The target is a DUF7700 domain-containing protein from a Chloroflexota bacterium.

Target sequence: MTMKYTKSPERTLEVGGLRFVVMHRELKGGDGGPTIEVLGPVSGQMKQVLRFDCFRKAPHYHMPSDDQKSLMLDAKVVGNGVEWSLEQVRTHMPEMLATAGYTDLSRQVDRAALAKDWTKVRDAVKAVEPAVA

Starting nanobody, numbered sequentially along the chain: QVQLVESGGGLVQAGGSLRLSCAASGSTFSTDPIGWYRQAPGKQRDFLAVISSGGTTNYADSVKGRFTISRDNAKNTAYLQMNSLKVEDTAVYYCAAHNPFLLNVKYWGQGTQVTVSS

The predicted pose of the binder on its target:
């Protein structure tokens, strides 16, 4: 069995009409960190629409969630990739979804709920981190 | 839509300090990362510092420990405190508002001249 990464058990939660699936991943080559997958209803089916890979060495995100559409985070500009990603969850989900091409979902997202309850996603990220890392 | 106006530049002796301000007009300042850049004559515009909307900061190695970025979202203003200035710090200084998730610069300020004399 060959795997490119290992992962923690997942934490799943619902906020603002979106589903967040949070885990910690460790890749071959020594990179790793929290992953925040964002799912929402697209044409009646829950689909992964965005993903934040908050890795130590090469933090990046996918918009839409397509490996060929990854966007690298410049740590000099964004600082901590986890904090940056959580800020996007809190304040920019509708705009990111619209930019990704999910305009119907973008209009359906509850911005006030995300602004209030984004801390549930933060707590899930903390819960999946290794105890000493 | 958004205008950024730098102030606080001028002539200062090496070893001295200056505080730059970047005042913004528009509805999106509090949600945008704000950066400071500089450009010396004949050189590329260099990144110096950035502050997220939530206050997380990052600095270029060349200014770390000497420069401090801050923001006051209630006043739509960002600041760059520059200490221990060197002649090499002579440049036009620009503030910039970044797109919060594409990270590109959306708006540049007009620039303010800083001249450090020996």
């Amino acid at each position: 069995m060959t795997m490119k990464y290992t992962k923690s058990p997942e934490r799943t939660l619902e906020v603002g009409g979106l589903r967040f699936v949070v885990m910690h991943r460790e890749l071959k080559g020594g990179d790793g960190g929290p992953t925040i997958e964002v799912l929402g209803p697209v044409s009646g089916q829950m689909k992964q629409v965005l993903r934040f890979d908050c890795f130590r060495k090469a933090p990046h995100y996918h918009m839409p969630s397509d490996d060929q559409k990854s966007l690298m985070l410049d740590a000099k500009v964004v600082g901590n990739g986890v904090e940056w990603s959580l800020e996007q969850v809190r304040t920019h989900m509708p705009e990111m979804l619209a930019t990704a091409g999910y305009t119907d979902l973008s209009r359906q997202v509850d911005r006030a709920a995300l602004a209030k309850d984004w801390t549930k996603v933060r707590d899930a990220v903390k819960a999946v981190e290794p105890a000493v890392a | 839509q958004v205008q950024l106006v730098e102030s606080g530049g001028g002539l200062v002796q090496a070893g001295g300090s200056l505080r730059l301000s970047c005042a913004a007009s528009g509805s999106t300042f509090s949600t945008d990362p704000i950066g400071w850049y500089r450009q010396a004559p004949g050189k590329q515009r260099d990144f110096l510092a950035v502050i997220s909307s939530g206050g997380t900061t990052n600095y270029a190695d060349s200014v770390k420990g000497r420069f401090t970025i801050s923001r006051d979202n209630a006043k739509n203003t960002a600041y760059l405190q520059m200490n221990s200035l060197k002649v090499e710090d002579t440049a036009v200084y620009y503030c910039a508002a970044h797109n919060p998730f594409l990270l590109n610069v959306k708006y540049w300020g007009q620039g303010t001249q800083v001249t450090v004399s020996s």

All structures and binding effects here are computed rather than measured, and they may be mistaken.

## Step 1: T56S + H98V

Predicted affinity following T56S + H98V turns out about unchanged. The binder's Thr56, in CDR2, hydrogen-bonds to target Glu83, and its His98, in CDR3, rests against target Val77. Neither replacement holds a steady contact, but binder Phe47 and Asn58 pick up Val77, which may compensate. The starting design remains the current lead.

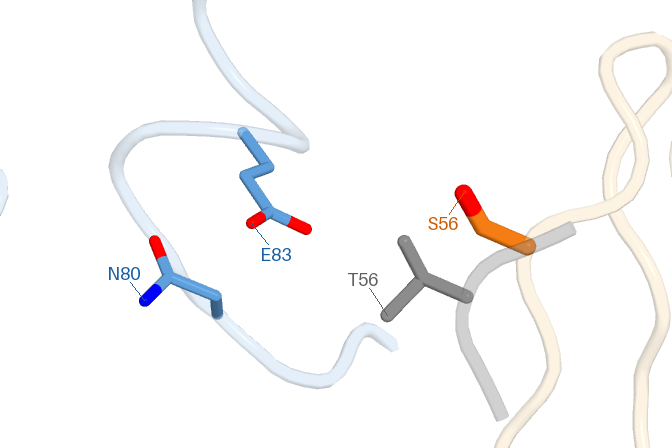
T56S near target Asn80 and Glu83, with the old side chain gray, the new one orange and target residues blue. Here and below, any dashes link polar atoms that lie close in one sampled model; the description keeps to bonds found in a majority of the models.

## Step 2: V50F + P100F

The modelled effect of V50F + P100F is roughly neutral. In CDR2, Phe50 extends valine's contact with target Val77 to Val78. In CDR3, Phe100 keeps target His92 and adds Glu95, but loses proline's backbone hydrogen bond to Trp84. Gains and losses plausibly cancel, and neither swap is kept.

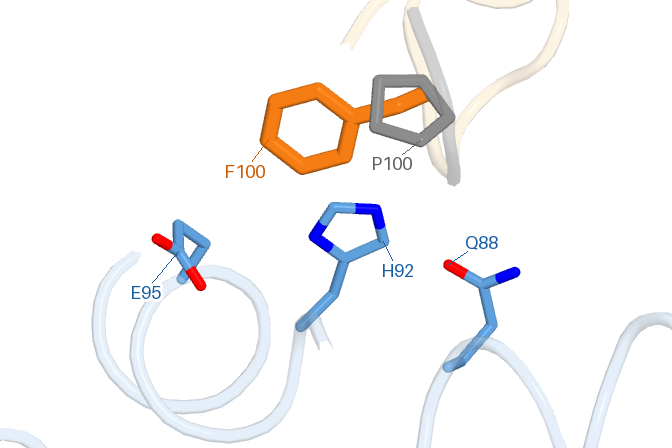
P100F beside target Gln88, His92 and Glu95.

## Step 3: P100V + L103E

Here P100V + L103E lowers predicted binding. No reliable pose emerges, so the new contacts are unknown. In the current lead, CDR3 Leu103 sits against target Leu73, Val78 and Trp84. A charged glutamate probably suits that greasy patch poorly, though losing Pro100 may also contribute. Both swaps are dropped.

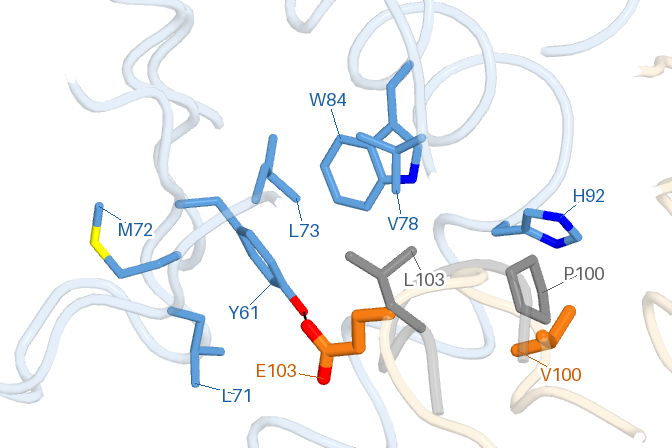
L103E + P100V with target Leu73, Val78, Trp84 and His92.

## Step 4: L102I + L103Y

Compared with the current lead, L102I + L103Y is predicted to reduce affinity. Again the model cannot place the binder with confidence. The binder's Leu102 only grazes target Tyr61 and Met63, so suspicion falls on position 103, where tyrosine may be too bulky for leucine's niche. The pair is discarded.

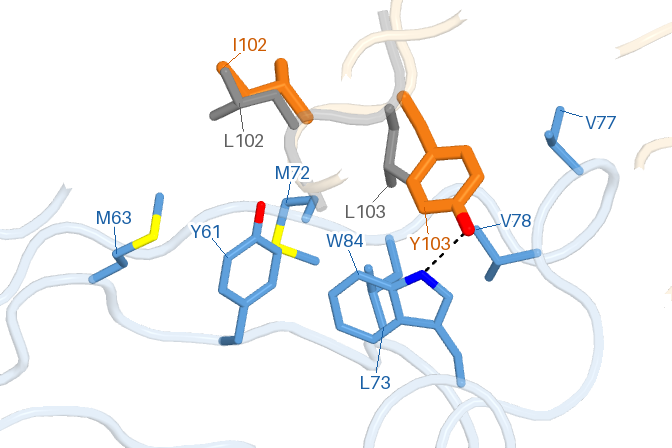
L103Y + L102I with target Tyr61, Met63, Leu73, Val78 and Trp84.

## Step 5: G54L

The sequence containing G54L is expected to bind more tightly. Gly54 in CDR2 makes no lasting contact, whereas leucine lies against Glu87, Arg90 and Thr91 on a target helix. The hydrogen bond to Glu87 also passes from binder Ser53 to Ser52. Covering more of the helix likely explains the gain, and this design becomes the current lead.

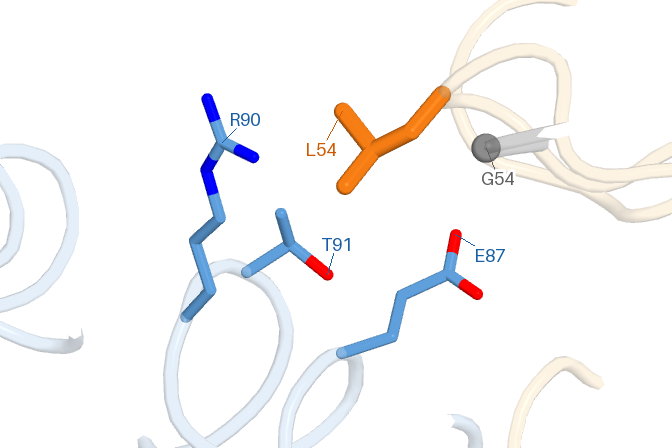
G54L beside target Glu87, Arg90 and Thr91.

## Step 6: P100I + L103P

Next is P100I + L103P, which hurts predicted binding badly. Ile100 retains the contact with target His92, but Pro103 merely brushes the stretch from Met72 to Asp74 and Val78. Binder Phe101 also loses target Trp84. Proline probably cannot fill leucine's space and may distort CDR3. The current lead stands.

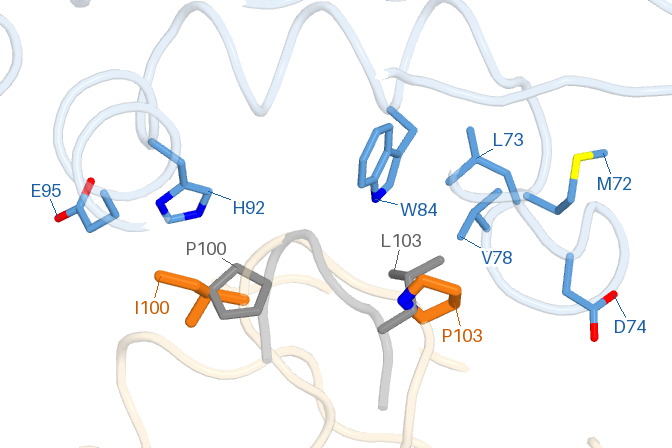
L103P + P100I with target Leu73, Val78, Trp84 and His92.

## Step 7: L54G + P100G

Computed affinity following L54G + P100G turns out much lower. Gly54 trades leucine's packing on the target helix for a backbone hydrogen bond to Glu87. Gly100 leaves target His92 and hardly reaches Gln88. Undoing step 5 presumably accounts for part of the loss, and a more flexible CDR3 may add to it. Neither swap survives.

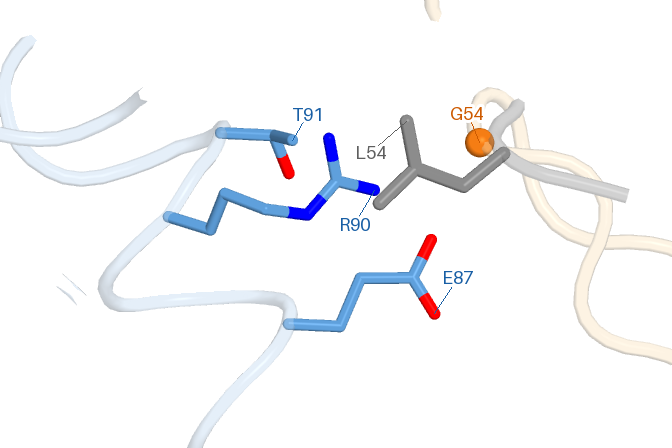
L54G beside target Glu87, Arg90 and Thr91.

## Step 8: L54N

The predicted effect of L54N is detrimental. Asparagine finds no stable partner where leucine covers target Glu87, Arg90 and Thr91, and binder Ser52 loses its hydrogen bond to Glu87. This compact polar side chain seems unable to engage the helix, so Leu54 stays.

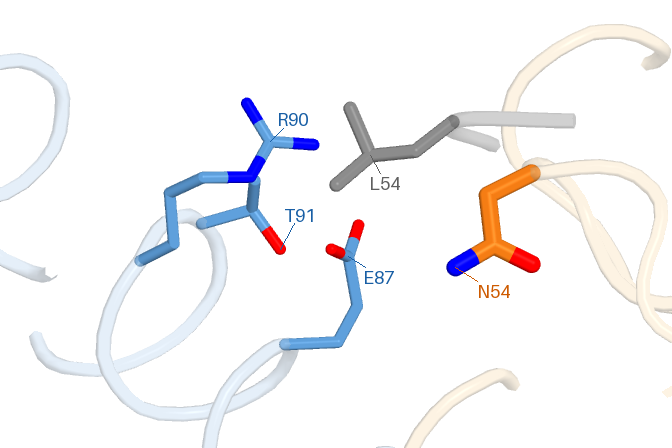
L54N beside target Glu87, Arg90 and Thr91.

## Step 9: L102I + L103N

Here L102I + L103N lowers modelled binding. Ile102 remains as peripheral as leucine. Asn103 hydrogen-bonds to the backbone of target Met72 but gives up Leu73, Val78 and Trp84, while binder Phe101 also leaves Trp84. The polar contact apparently cannot repay the lost hydrophobic packing, and the current lead holds.

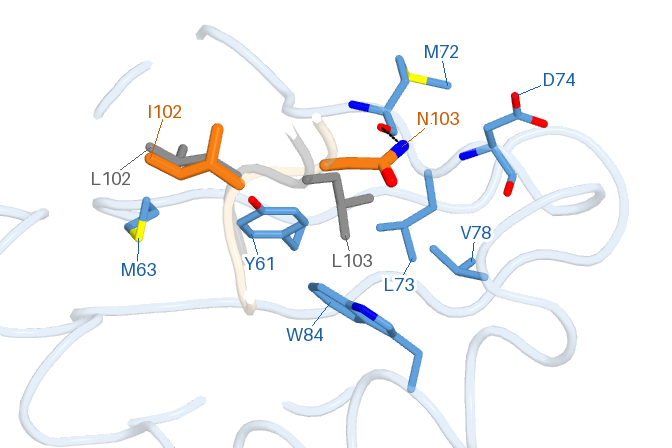
L103N + L102I with target Met72, Leu73, Val78 and Trp84.

## Step 10: T56Y + N58D

Relative to the current lead, T56Y + N58D is predicted to reduce affinity sharply. In CDR2, Tyr56 replaces a marginal threonine contact with packing on target Gly79 and Asn80 and a hydrogen bond to Glu83. Asp58 lies against target Lys76, losing asparagine's hydrogen bonds to the Val77 and Val78 backbone.

Aspartate lacks asparagine's side-chain donor, which may matter here, but either swap could be responsible. Both are rejected.

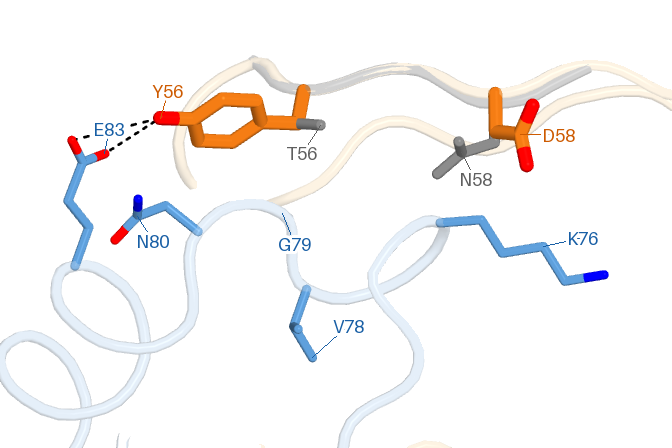
N58D + T56Y near target Lys76, Val78, Gly79, Asn80 and Glu83, with the old binder laid onto the new pose.

## Step 11: H98F + V105I

The sequence containing H98F + V105I is modelled to bind more tightly. His98 has no steady contact in the current lead, whereas Phe98 settles against target Val77, as does Pro33 from CDR1. Position 105 in CDR3 stays clear of the target. Better hydrophobic cover of Val77 is a plausible cause, although the swaps are not separated. Both carry forward.

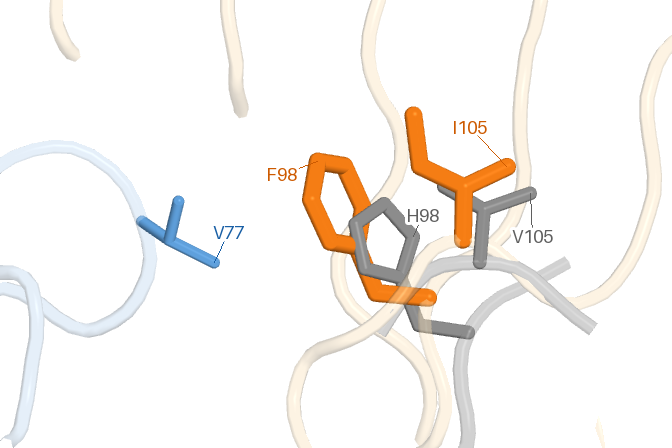
H98F + V105I with target Val77.

## Step 12: P33A

Now consider P33A, which greatly weakens predicted binding. The binder's Pro33 presses on target Val77, and alanine loses that contact. This lone swap suggests that the proline ring matters, through its packing, its stiffening of CDR1 or both. Pro33 stays.

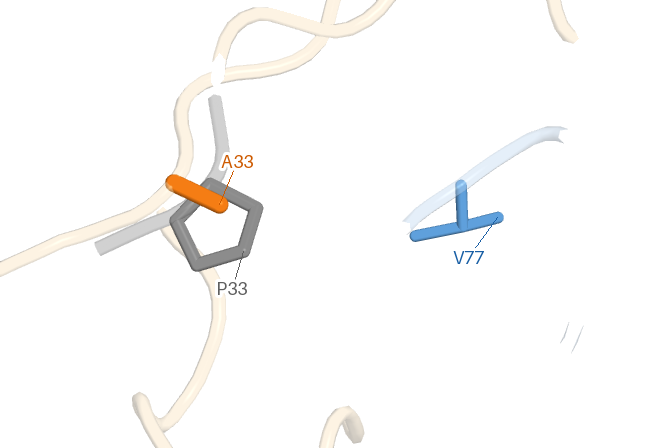
P33A beside target Val77.

## Step 13: F98Y + P100G

Predicted affinity following F98Y + P100G turns out lower. Tyr98 meets target Val77 as phenylalanine does. Gly100, however, loses proline's packing on target His92 and its backbone hydrogen bond to Trp84. As in step 7, glycine is a likely culprit, though the tyrosine hydroxyl could also cost something. The current lead is retained.

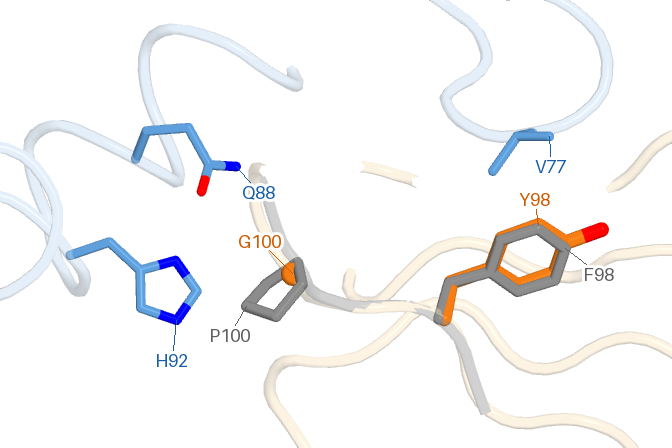
P100G + F98Y with target Val77, Gln88 and His92.

## Step 14: T56S + N99H

The computed effect of T56S + N99H is favorable. Ser56 only skims target Gly79, where threonine packs, and CDR3 position 99 has no steady target contact before or after. The contacts do not explain the gain. Both swaps join the current lead.

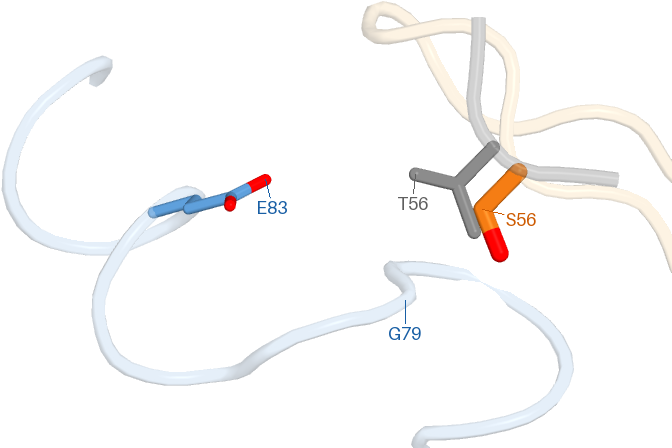
T56S near target Gly79 and Glu83.

## Step 15: D32S + L54Q

Here D32S + L54Q raises predicted binding. Gln54 exchanges leucine's packing on target Glu83 and Glu87 for a hydrogen bond to Glu87. Being longer than the asparagine of step 8, it may reach the carboxylate more easily.

CDR1 position 32 holds no steady contact either way, but neighboring Thr31 gains target Glu87 and Thr91. Removing a negative charge could also help against this acidic helix. The credit cannot be divided, and both swaps are kept.

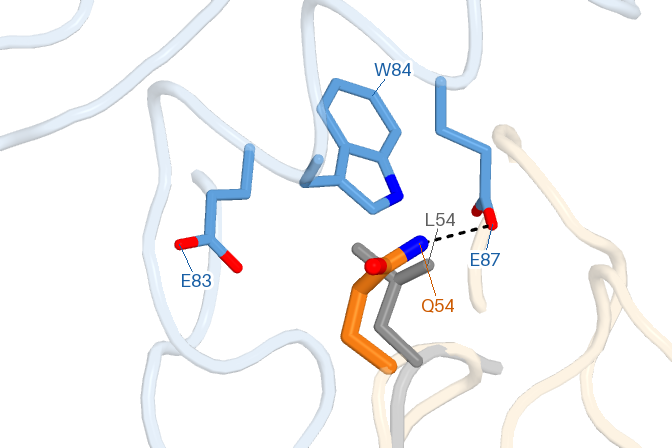
L54Q beside target Glu83, Trp84 and Glu87.

## Step 16: S52D + F101L

Against the current lead, S52D + F101L is predicted to reduce affinity severely. No dependable pose is found. In the lead, CDR2 Ser52 touches target Val78, while CDR3 Phe101 nestles among target Met63, Trp84, His92, Glu95, Met96 and Thr99, its backbone hydrogen-bonded to Tyr61. Leucine may underfill that pocket, and aspartate may be repelled by Glu87. Neither swap is adopted.

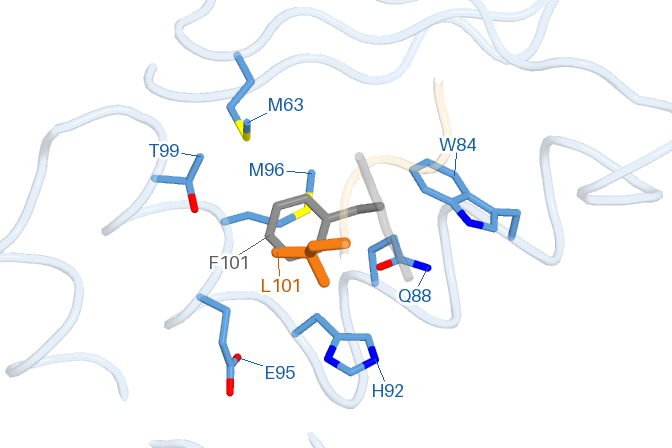
F101L among target Met63, Trp84, His92, Glu95, Met96 and Thr99.

## Final design

The best design comes from step 15 and carries D32S + G54Q + T56S + H98F + N99H + V105I. It has a confidently modelled interface and is predicted to bind far better than the starting nanobody.

Final sequence: QVQLVESGGGLVQAGGSLRLSCAASGSTFSTSPIGWYRQAPGKQRDFLAVISSQGSTNYADSVKGRFTISRDNAKNTAYLQMNSLKVEDTAVYYCAAFHPFLLNIKYWGQGTQVTVSS

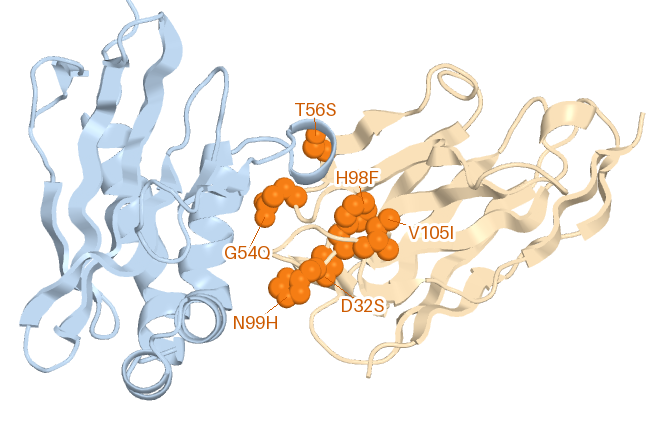
The final complex, with the target pale blue, the binder pale orange and side chains that differ from the start as orange spheres.

## What the target wants

The predictions favor hydrophobic cover of target Val77 and Val78. Binder Pro33, Val50 and Phe98 surround Val77, with the clearest evidence for Pro33, while Ser52 and Leu103 meet Val78. Charged, polar, aromatic and proline replacements of Leu103 all fare worse, though always alongside another swap.

In CDR3, they also favor keeping aromatic Phe101 in the pocket by target Met63, Trp84 and Met96, with Pro100 against His92. Phenylalanine at 100 is tolerated together with V50F, whereas both designs with glycine there lose ground.

Along the target's Glu87 helix, the modelled preference is for a side chain at binder position 54 that reaches the surface, such as leucine for packing or glutamine for hydrogen bonding, rather than glycine or asparagine. Small polar binder residues complete this edge, with Ser53 bonding to Glu87 and Thr31 to His92, while Asn58 rests on target Lys76.

The predictions argue against shrinking Pro33 and, more tentatively because those swaps come paired, against shrinking Phe101 or placing acidic side chains at binder positions 52, 58 and 103.